# Designing a minibinder against a DUF1795 protein

The target is a DUF1795 domain-containing protein from Enterobacterales.

Target sequence: MPDFSRCTFTEGSVTLPEGYSDRTVNLLLAPDDAYPSLNISRDTLQPGETVAGYITRQLDTLSASLKGWVLKARAAAQLGEAQQPGESVSASYLRDGQRIWQHQAVFALAGGRVLVFTLAQTRRLSPQDEALLQQVLASYRQPVATGHQP

Starting binder sequence: MSSPRSFGFFDAIFATELAFGRRSRGGVEKARRFARRFYKRYAELIEDEEDRRELEREYRAFEEALEEIERRFR

Predicted starting complex, target first:
């Protein structure tokens, strides 16, 4: 059943009007700046594209767009109790002369939808910072019920 | 030929900048300078015209969000 354009959020969903794009990003604010920034962004795979291919395509554009780009590592990642496979990226770049360290985890969901979890800080990420990201990823739960539309 | 969507990492960087801008008034200015330069270079690399227009709309929305954050420091 084709399902045209829903904007889904924590409290429910609405029909996305024709021609509108859902650019939802979750910004998870830290209690203070001793903690890293955390956000969840979304994308869509190209037909036949793997998570690894998606990441490569994104990094090619980022590395050309950001000063001081350093790719540190790409590694396997897992999402939720189902341990859905994905891939993580550790990198850093210069933000107006200030280095930002970033750890991202990328997963493909049903329908070619992509979730990108991003942890970032203005200093090297500590083991505690990286553990925070792992806790967030491990806590992922799919919706338990598909909404019924009366 | 054309690529329908390619902005997940771009959006992540903008969201990071909004978080950093919330930390201080100086953070707002740094986020504004960085985001302008990053957007311009990123947009030049996007081949699809529709994608470029969508990216521009996202950048404008980011600027508005940043102005709102800046206003709260006054």
């Amino acid at each position: 059943m084709p399902d045209f354009s829903r904007c889904t959020f924590t409290e429910g969903s609405v029909t996305l009007p024709e021609g509108y794009s859902d650019r939802t990003v979750n910004l998870l604010l830290a209690p203070d700046d001793a903690y890293p920034s955390l956000n969840i962004s979304r994308d869509t795979l190209q037909p036949g594209e793997t998570v690894a291919g998606y990441i490569t395509r994104q990094l090619d554009t980022l590395s050309a767009s950001l000063k001081g780009w350093v790719l540190k590592a790409r590694a396997a990642a897992q999402l939720g109790e189902a341990q859905q496979p994905g891939e993580s990226v550790s990198a850093s770049y210069l933000r107006d002369g200030q280095r930002i360290w970033q750890h991202q985890a990328v997963f493909a969901l049903a329908g070619g939808r992509v979730l990108v979890f991003t942890l970032a800080q203005t200093r090297r990420l500590s083991p505690q910072d990286e553990a925070l990201l792992q806790q967030v990823l491990a806590s992922y739960r799919q919706p338990v019920a598909t909404g019924h539309q009366p | 030929m054309s690529s329908p969507r390619s902005f997940g990492f771009f959006d992540a960087i903008f969201a990071t900048e909004l978080a950093f801008g919330r930390r201080s008034r100086g953070g707002v200015e740094k986020a504004r300078r960085f985001a302008r330069r990053f957007y311009k270079r990123y947009a030049e690399l996007i081949e699809d015209e529709e994608d470029r227009r969508e990216l521009e709309r996202e950048y404008r929305a980011f600027e508005e969000a940043l102005e709102e954050i800046e206003r709260r420091f006054r």

Every structure and binding effect described here is computed rather than measured.

## Design 1

Per the model, mutating the binder's Thr16 to Trp, Glu17 to Asp and Leu45 to Lys probably lowers affinity sharply. In the starting design, our first parent, Thr16 hydrogen-bonds to target Asn39 and Glu17 forms a salt bridge with target Arg95, both from helix 1. Leu45, in helix 2, rests against the target's Thr61 and Ala64. The mutant has no reliable pose, so added bulk, a shorter acid or the new charge could each be responsible.

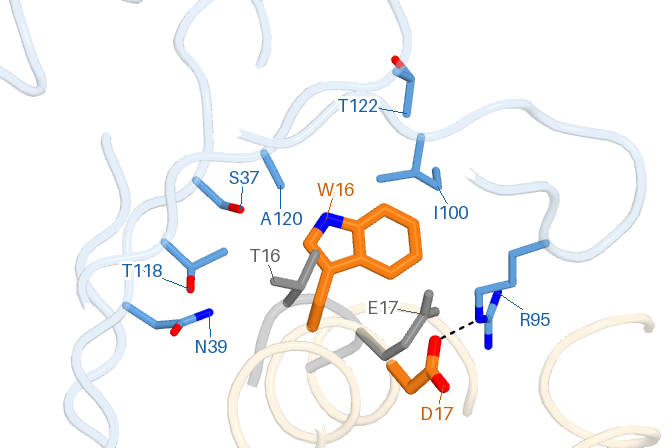
Thr16 to Trp and Glu17 to Asp near target Asn39 and Arg95, with old side chains in gray, new ones in orange and target residues in blue. Here and below, any dashes link polar atoms that lie close in one sampled model; a bond that most other predictions lack is treated as absent in the text.

## Design 2

With Arg5 to Lys, Phe9 to Met and Phe34 to Ser, predicted binding goes down steeply. The model cannot settle on a complex. In the parent, Phe9 nestles among the target's Tyr54, Gln58, Leu59, Leu62, Gln104, Val106 and Val116, while Phe34 covers target Leu66, Tyr93 and Arg95. Losing both rings plausibly matters more than swapping one positive residue for another near target Arg23.

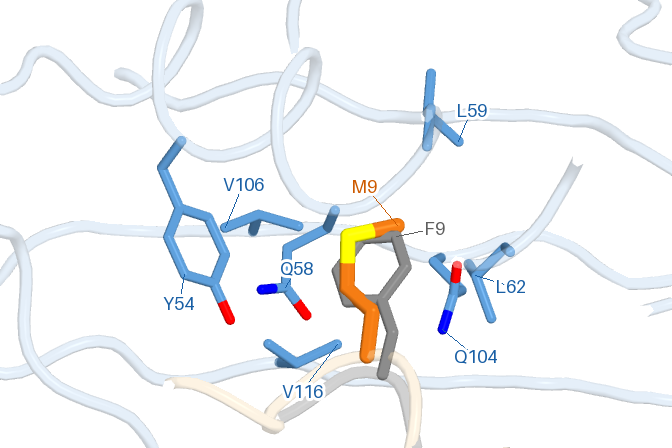
Phe9 to Met among target Tyr54, Gln58, Leu62 and Val116.

## Design 3

Ile13 to Gln in the binder is expected to lower affinity. Both side chains touch target Leu62 from helix 1, and the glutamine adds hydrogen bonds to target Tyr93 and Gln102. Those bonds may not repay the cost of pulling an amide out of water. Binder Ser6 also loses its hydrogen bond to target Arg57.

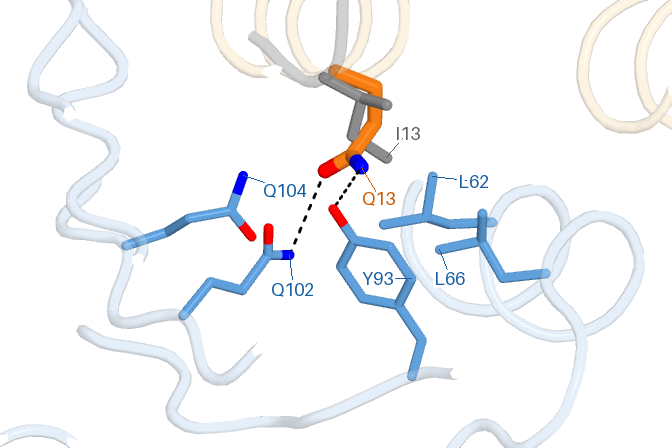
Ile13 to Gln beside target Leu62, Tyr93 and Gln102.

## Design 4

The model suggests that Ala31 to Ser boosts affinity. The helix 2 alanine only grazes target Arg95, whereas serine hydrogen-bonds to it, apparently gaining a polar partner for very little bulk. Binder Arg5 and Arg37 also stop crowding the like charges of target Arg23 and Lys67. This design becomes the parent.

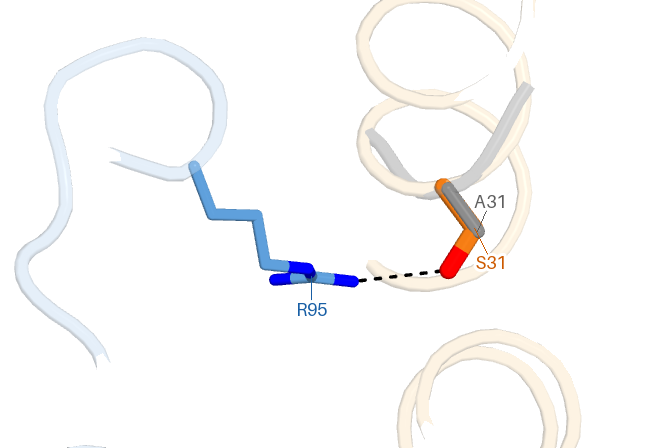
Ala31 to Ser next to target Arg95.

## Design 5

When Arg37 goes to Gln, Phe38 to Tyr and Leu45 to Phe, computed binding falls a long way. All three lie in helix 2. Gln37 gives up the salt bridge that this parent's Arg37 makes with target Asp96. Tyr38 still meets the target's Leu62, Ser65 and Leu66, and Phe45 still meets Thr61 and Ala64. The lost charge pair or a poorer fit of the larger side chains could explain the drop.

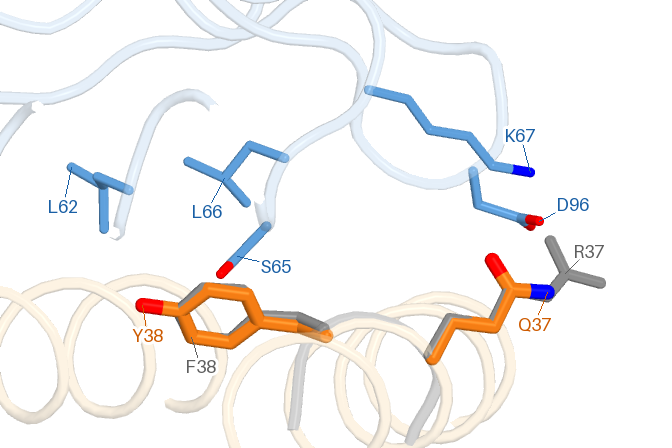
Phe38 to Tyr and Arg37 to Gln near target Leu62, Leu66, Lys67 and Asp96.

## Design 6

Arg5 to Gln, Glu17 to Asp and Phe34 to Ala are together expected to lower affinity greatly. No dependable pose emerges. Arg5 only skims the target in the parent, so suspicion falls on the other two: Asp17 may be too short to reach target Arg95, and Ala34 cannot cover target Leu66 and Tyr93 as a ring does.

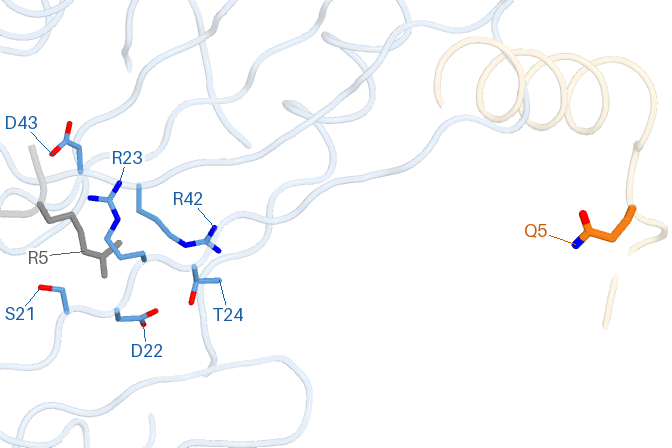
Arg5 to Gln, laid onto the parent's pose, near target Ser21, Arg23 and Asp43.

## Design 7

Per the model, Ser3 to Ala probably does not alter affinity. Neither residue makes lasting contact with the target from the binder's N-terminal loop. The parent keeps Ser3.

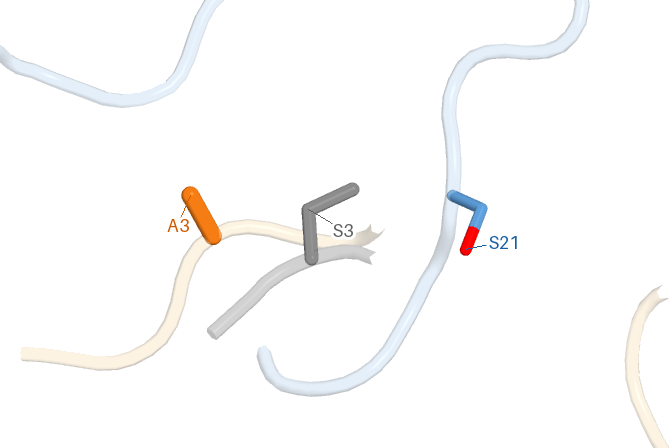
Ser3 to Ala, with target Ser21.

## Design 8

With Ser6 to Gly, Gly8 to Ala and Phe34 to His, predicted binding goes up. Ala8, in helix 1, keeps the backbone hydrogen bonds to target Ser41 and Asp43 and now also fits against those residues, Arg42 and Val116. Gly6 gives up backbone hydrogen bonds to target Asp43 and Gln58. His34 lets go of target Leu66 but stays against Tyr93 and Arg95, and binder Gly27 gains a backbone hydrogen bond to that arginine.

A methyl group filling a small gap is an attractive explanation, but no mutation here is tested alone. All three join Ser31 in the new parent.

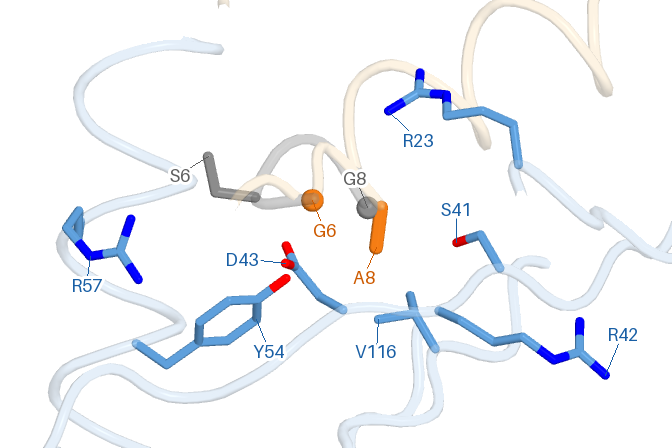
Gly8 to Ala and Ser6 to Gly near target Ser41, Arg42, Asp43 and Val116.

## Design 9

Met1 to Phe is expected to leave affinity intact. The terminal methionine just brushes target Asp3, and the ring finds no steady partner, so its hydrophobic surface seems to go unused. The parent is unchanged.

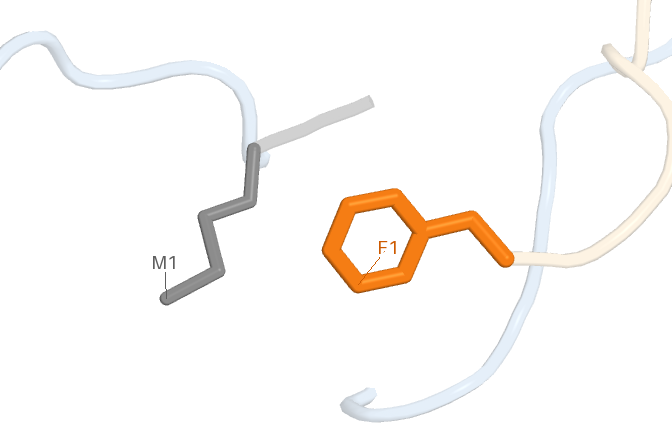
Met1 to Phe, with the old binder laid onto the new pose and no target residue close enough to draw.

## Design 10

According to the model, Asp11 to Val makes little difference to affinity. Valine preserves this helix 1 position's contact with target Val25 but loses the salt bridge to target Arg23. That bridge may be dispensable because binder Glu54 and Glu58, in helix 3, also pair with the arginine in the parent. Asp11 stays.

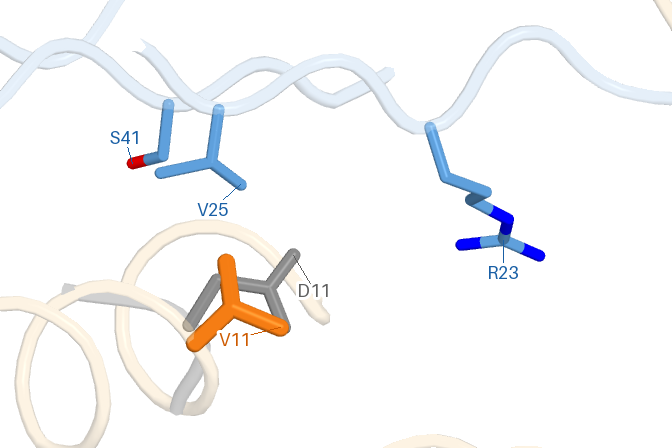
Asp11 to Val beside target Arg23 and Val25.

## Design 11

On combining Met1 to Phe, Thr16 to Ile and His34 back to Phe, computed binding goes down. Ile16 trades the hydrogen bond to target Asn39 for contact with target Ala120, while Phe34 regains target Leu66. Binder Arg23 also loses its hydrogen bond to target Gln121. Since Phe1 is neutral alone, the cost probably comes from position 16, position 34 or both.

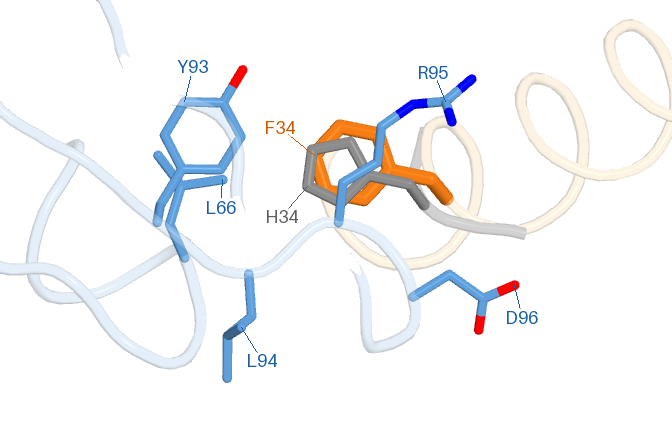
His34 to Phe near target Leu66, Tyr93 and Arg95.

## Design 12

Phe7 to Met, Ala8 to Glu and Phe20 to Tyr are expected to lower affinity substantially. Met7 still leans on target Arg23. Glu8 hydrogen-bonds to target Tyr54 but brings a negative charge close to target Asp43, a likely penalty. Tyr20 keeps the target's Arg95, Ile100 and Thr122 while losing Ala120 and Gln121. Binder Thr16, Arg23 and Gly27 all lose hydrogen bonds, suggesting a wider disturbance.

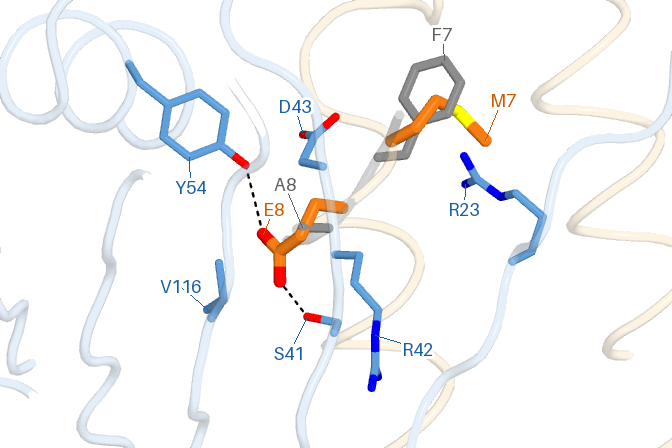
Ala8 to Glu and Phe7 to Met near target Arg23, Asp43 and Tyr54.

## Design 13

Per the model, Phe9 to Leu, Phe10 to Gln and Glu17 to Asp probably cut affinity severely. The binder has no convincing placement. Phe10 hardly contacts the target in the parent, but Phe9 fills the pocket around target Leu62 and Val116, which leucine may underfill. Asp17 again accompanies a lost pose, though always with other mutations.

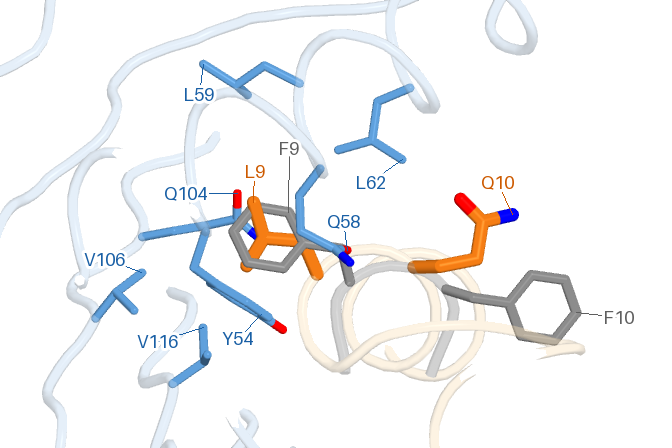
Phe9 to Leu and Phe10 to Gln near target Tyr54, Gln58, Leu62 and Val116.

## Design 14

With Tyr42 to Gln, predicted binding drops. The helix 2 tyrosine lies against target Thr61 and Ser65. Glutamine hydrogen-bonds to Ser65 and the Thr61 backbone, while binder Leu45 loses touch with Thr61. As at position 13, the new bonds may not compensate for stripping water from an amide.

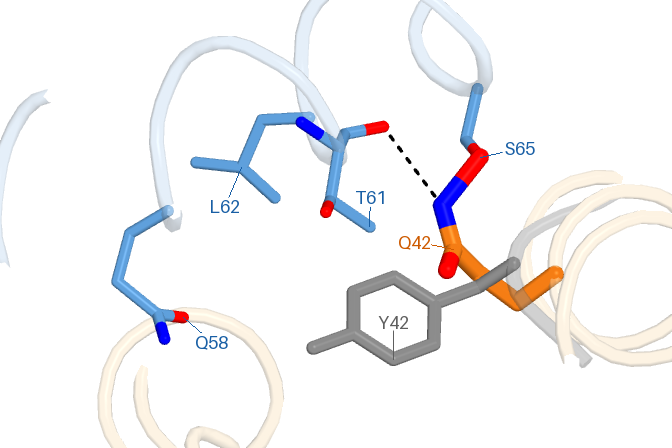
Tyr42 to Gln beside target Thr61 and Ser65.

## Design 15

Ala8 to Lys, Phe38 to Val and Tyr42 to Asn are expected to lower affinity dramatically. The model finds no trustworthy pose. Lysine could complement target Asp43 but may be too long for the space alanine occupies. The other two mutations strip rings from the face that meets target Thr61, Leu62, Ser65 and Leu66, so the blame cannot be assigned.

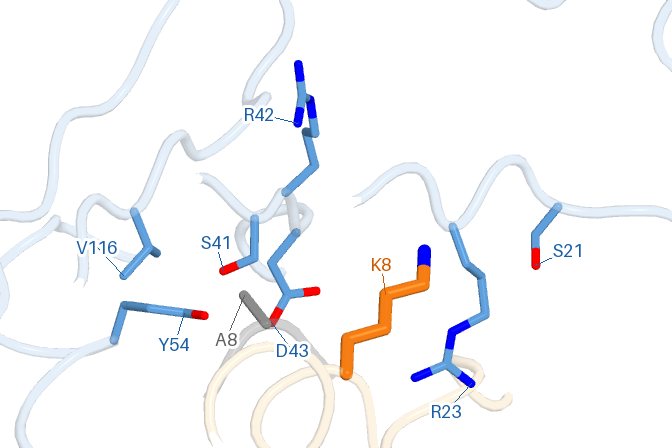
Ala8 to Lys near target Ser41, Asp43 and Val116.

## Design 16

The model indicates that Met1 to His, Phe9 to Met and Arg22 to Val weaken affinity by a wide margin. Met9 retains the target's Gln58, Leu62 and Gln104 but no longer reaches Tyr54, Val106 or Val116. Val22 scarcely reaches target Leu29, where the arginine rested, and neighboring binder Arg23 loses its hydrogen bonds. His1 has no steady contact. The underfilled pocket is a likely contributor, though position 22 may matter too.

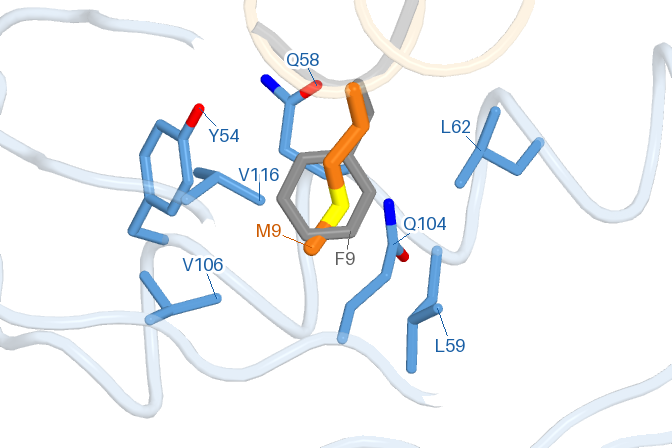
Phe9 to Met among target Tyr54, Leu62, Gln104, Val106 and Val116.

## Design 17

With Phe7 to Leu, Glu17 to Met and Tyr42 to Ala, computed binding stays about where it is. Leu7 keeps contact with target Arg23 and adds a backbone hydrogen bond to target Asp43. Met17 exchanges the salt bridge for packing against target Tyr93 and Arg95, so reach may matter more than charge here. Ala42 leaves the target almost untouched. Either position 42 tolerates a small nonpolar residue better than an amide, or the other mutations offset a loss. The parent stands.

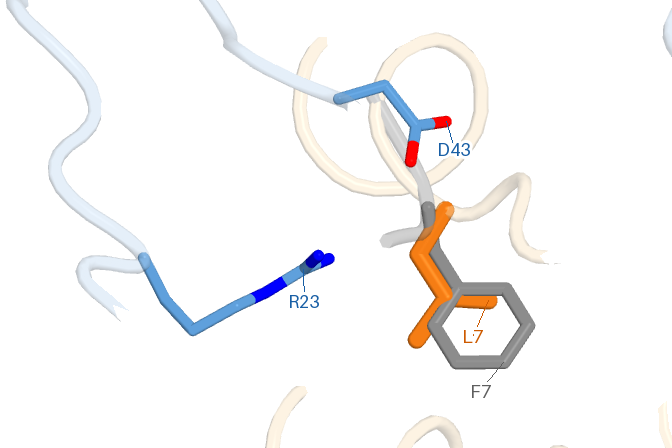
Phe7 to Leu beside target Arg23 and Asp43.

## Design 18

Phe20 to Leu is expected to leave affinity essentially intact. From helix 1, leucine holds on to target Arg95, Ile100 and Thr122 while releasing Ala120 and Gln121. Tyr20 loses those same contacts in design 12, so their loss probably does not explain that drop. Phe20 is retained.

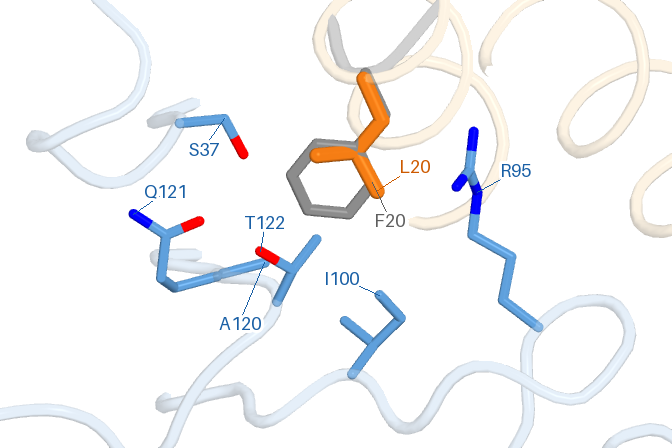
Phe20 to Leu near target Arg95, Ile100, Ala120 and Thr122.

## What this target wants

Design 8 is the best overall in the predictions. It improves on the start with Ser6 to Gly, Gly8 to Ala, Ala31 to Ser and Phe34 to His, and its modelled interface is confident.

Final binder sequence: MSSPRGFAFFDAIFATELAFGRRSRGGVEKSRRHARRFYKRYAELIEDEEDRRELEREYRAFEEALEEIERRFR

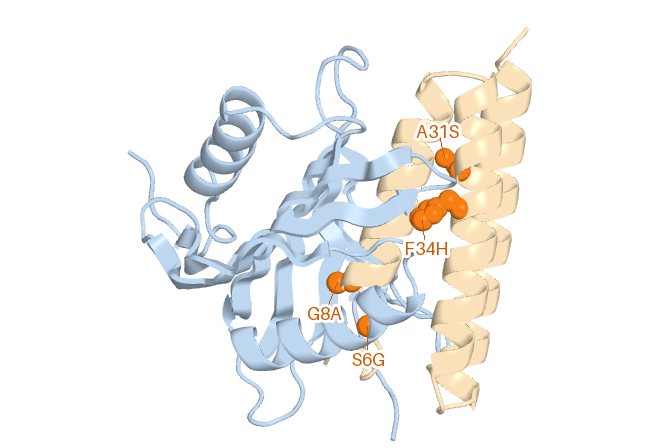
The final complex, with the target in pale blue, the binder in pale orange and side chains that differ from the start as orange spheres.

On helix 1, the predictions favor a small residue at position 8 beside target Ser41 and Asp43, Phe9 in the pocket around target Leu62 and Val116, and nonpolar Ile13. They also favor Thr16 for its hydrogen bond to target Asn39, a long side chain at 17 that reaches target Arg95, and Phe or Leu at 20.

On helix 2, they favor Ser31 bonding to target Arg95, a ring at 34 (His in the best design), positive residues near target Asp96, and Phe38 against target Leu62 and Leu66. Binder positions 1, 3 and 11 accept the substitutions tested alone, without benefit.

The clearest thing to avoid is glutamine at 13 or 42, despite its added hydrogen bonds. Long charged residues at 8, replacements for Phe9, Asp17, and Ser or Ala at 34 also appear only in designs with much weaker predicted binding, although each is tested only alongside other mutations.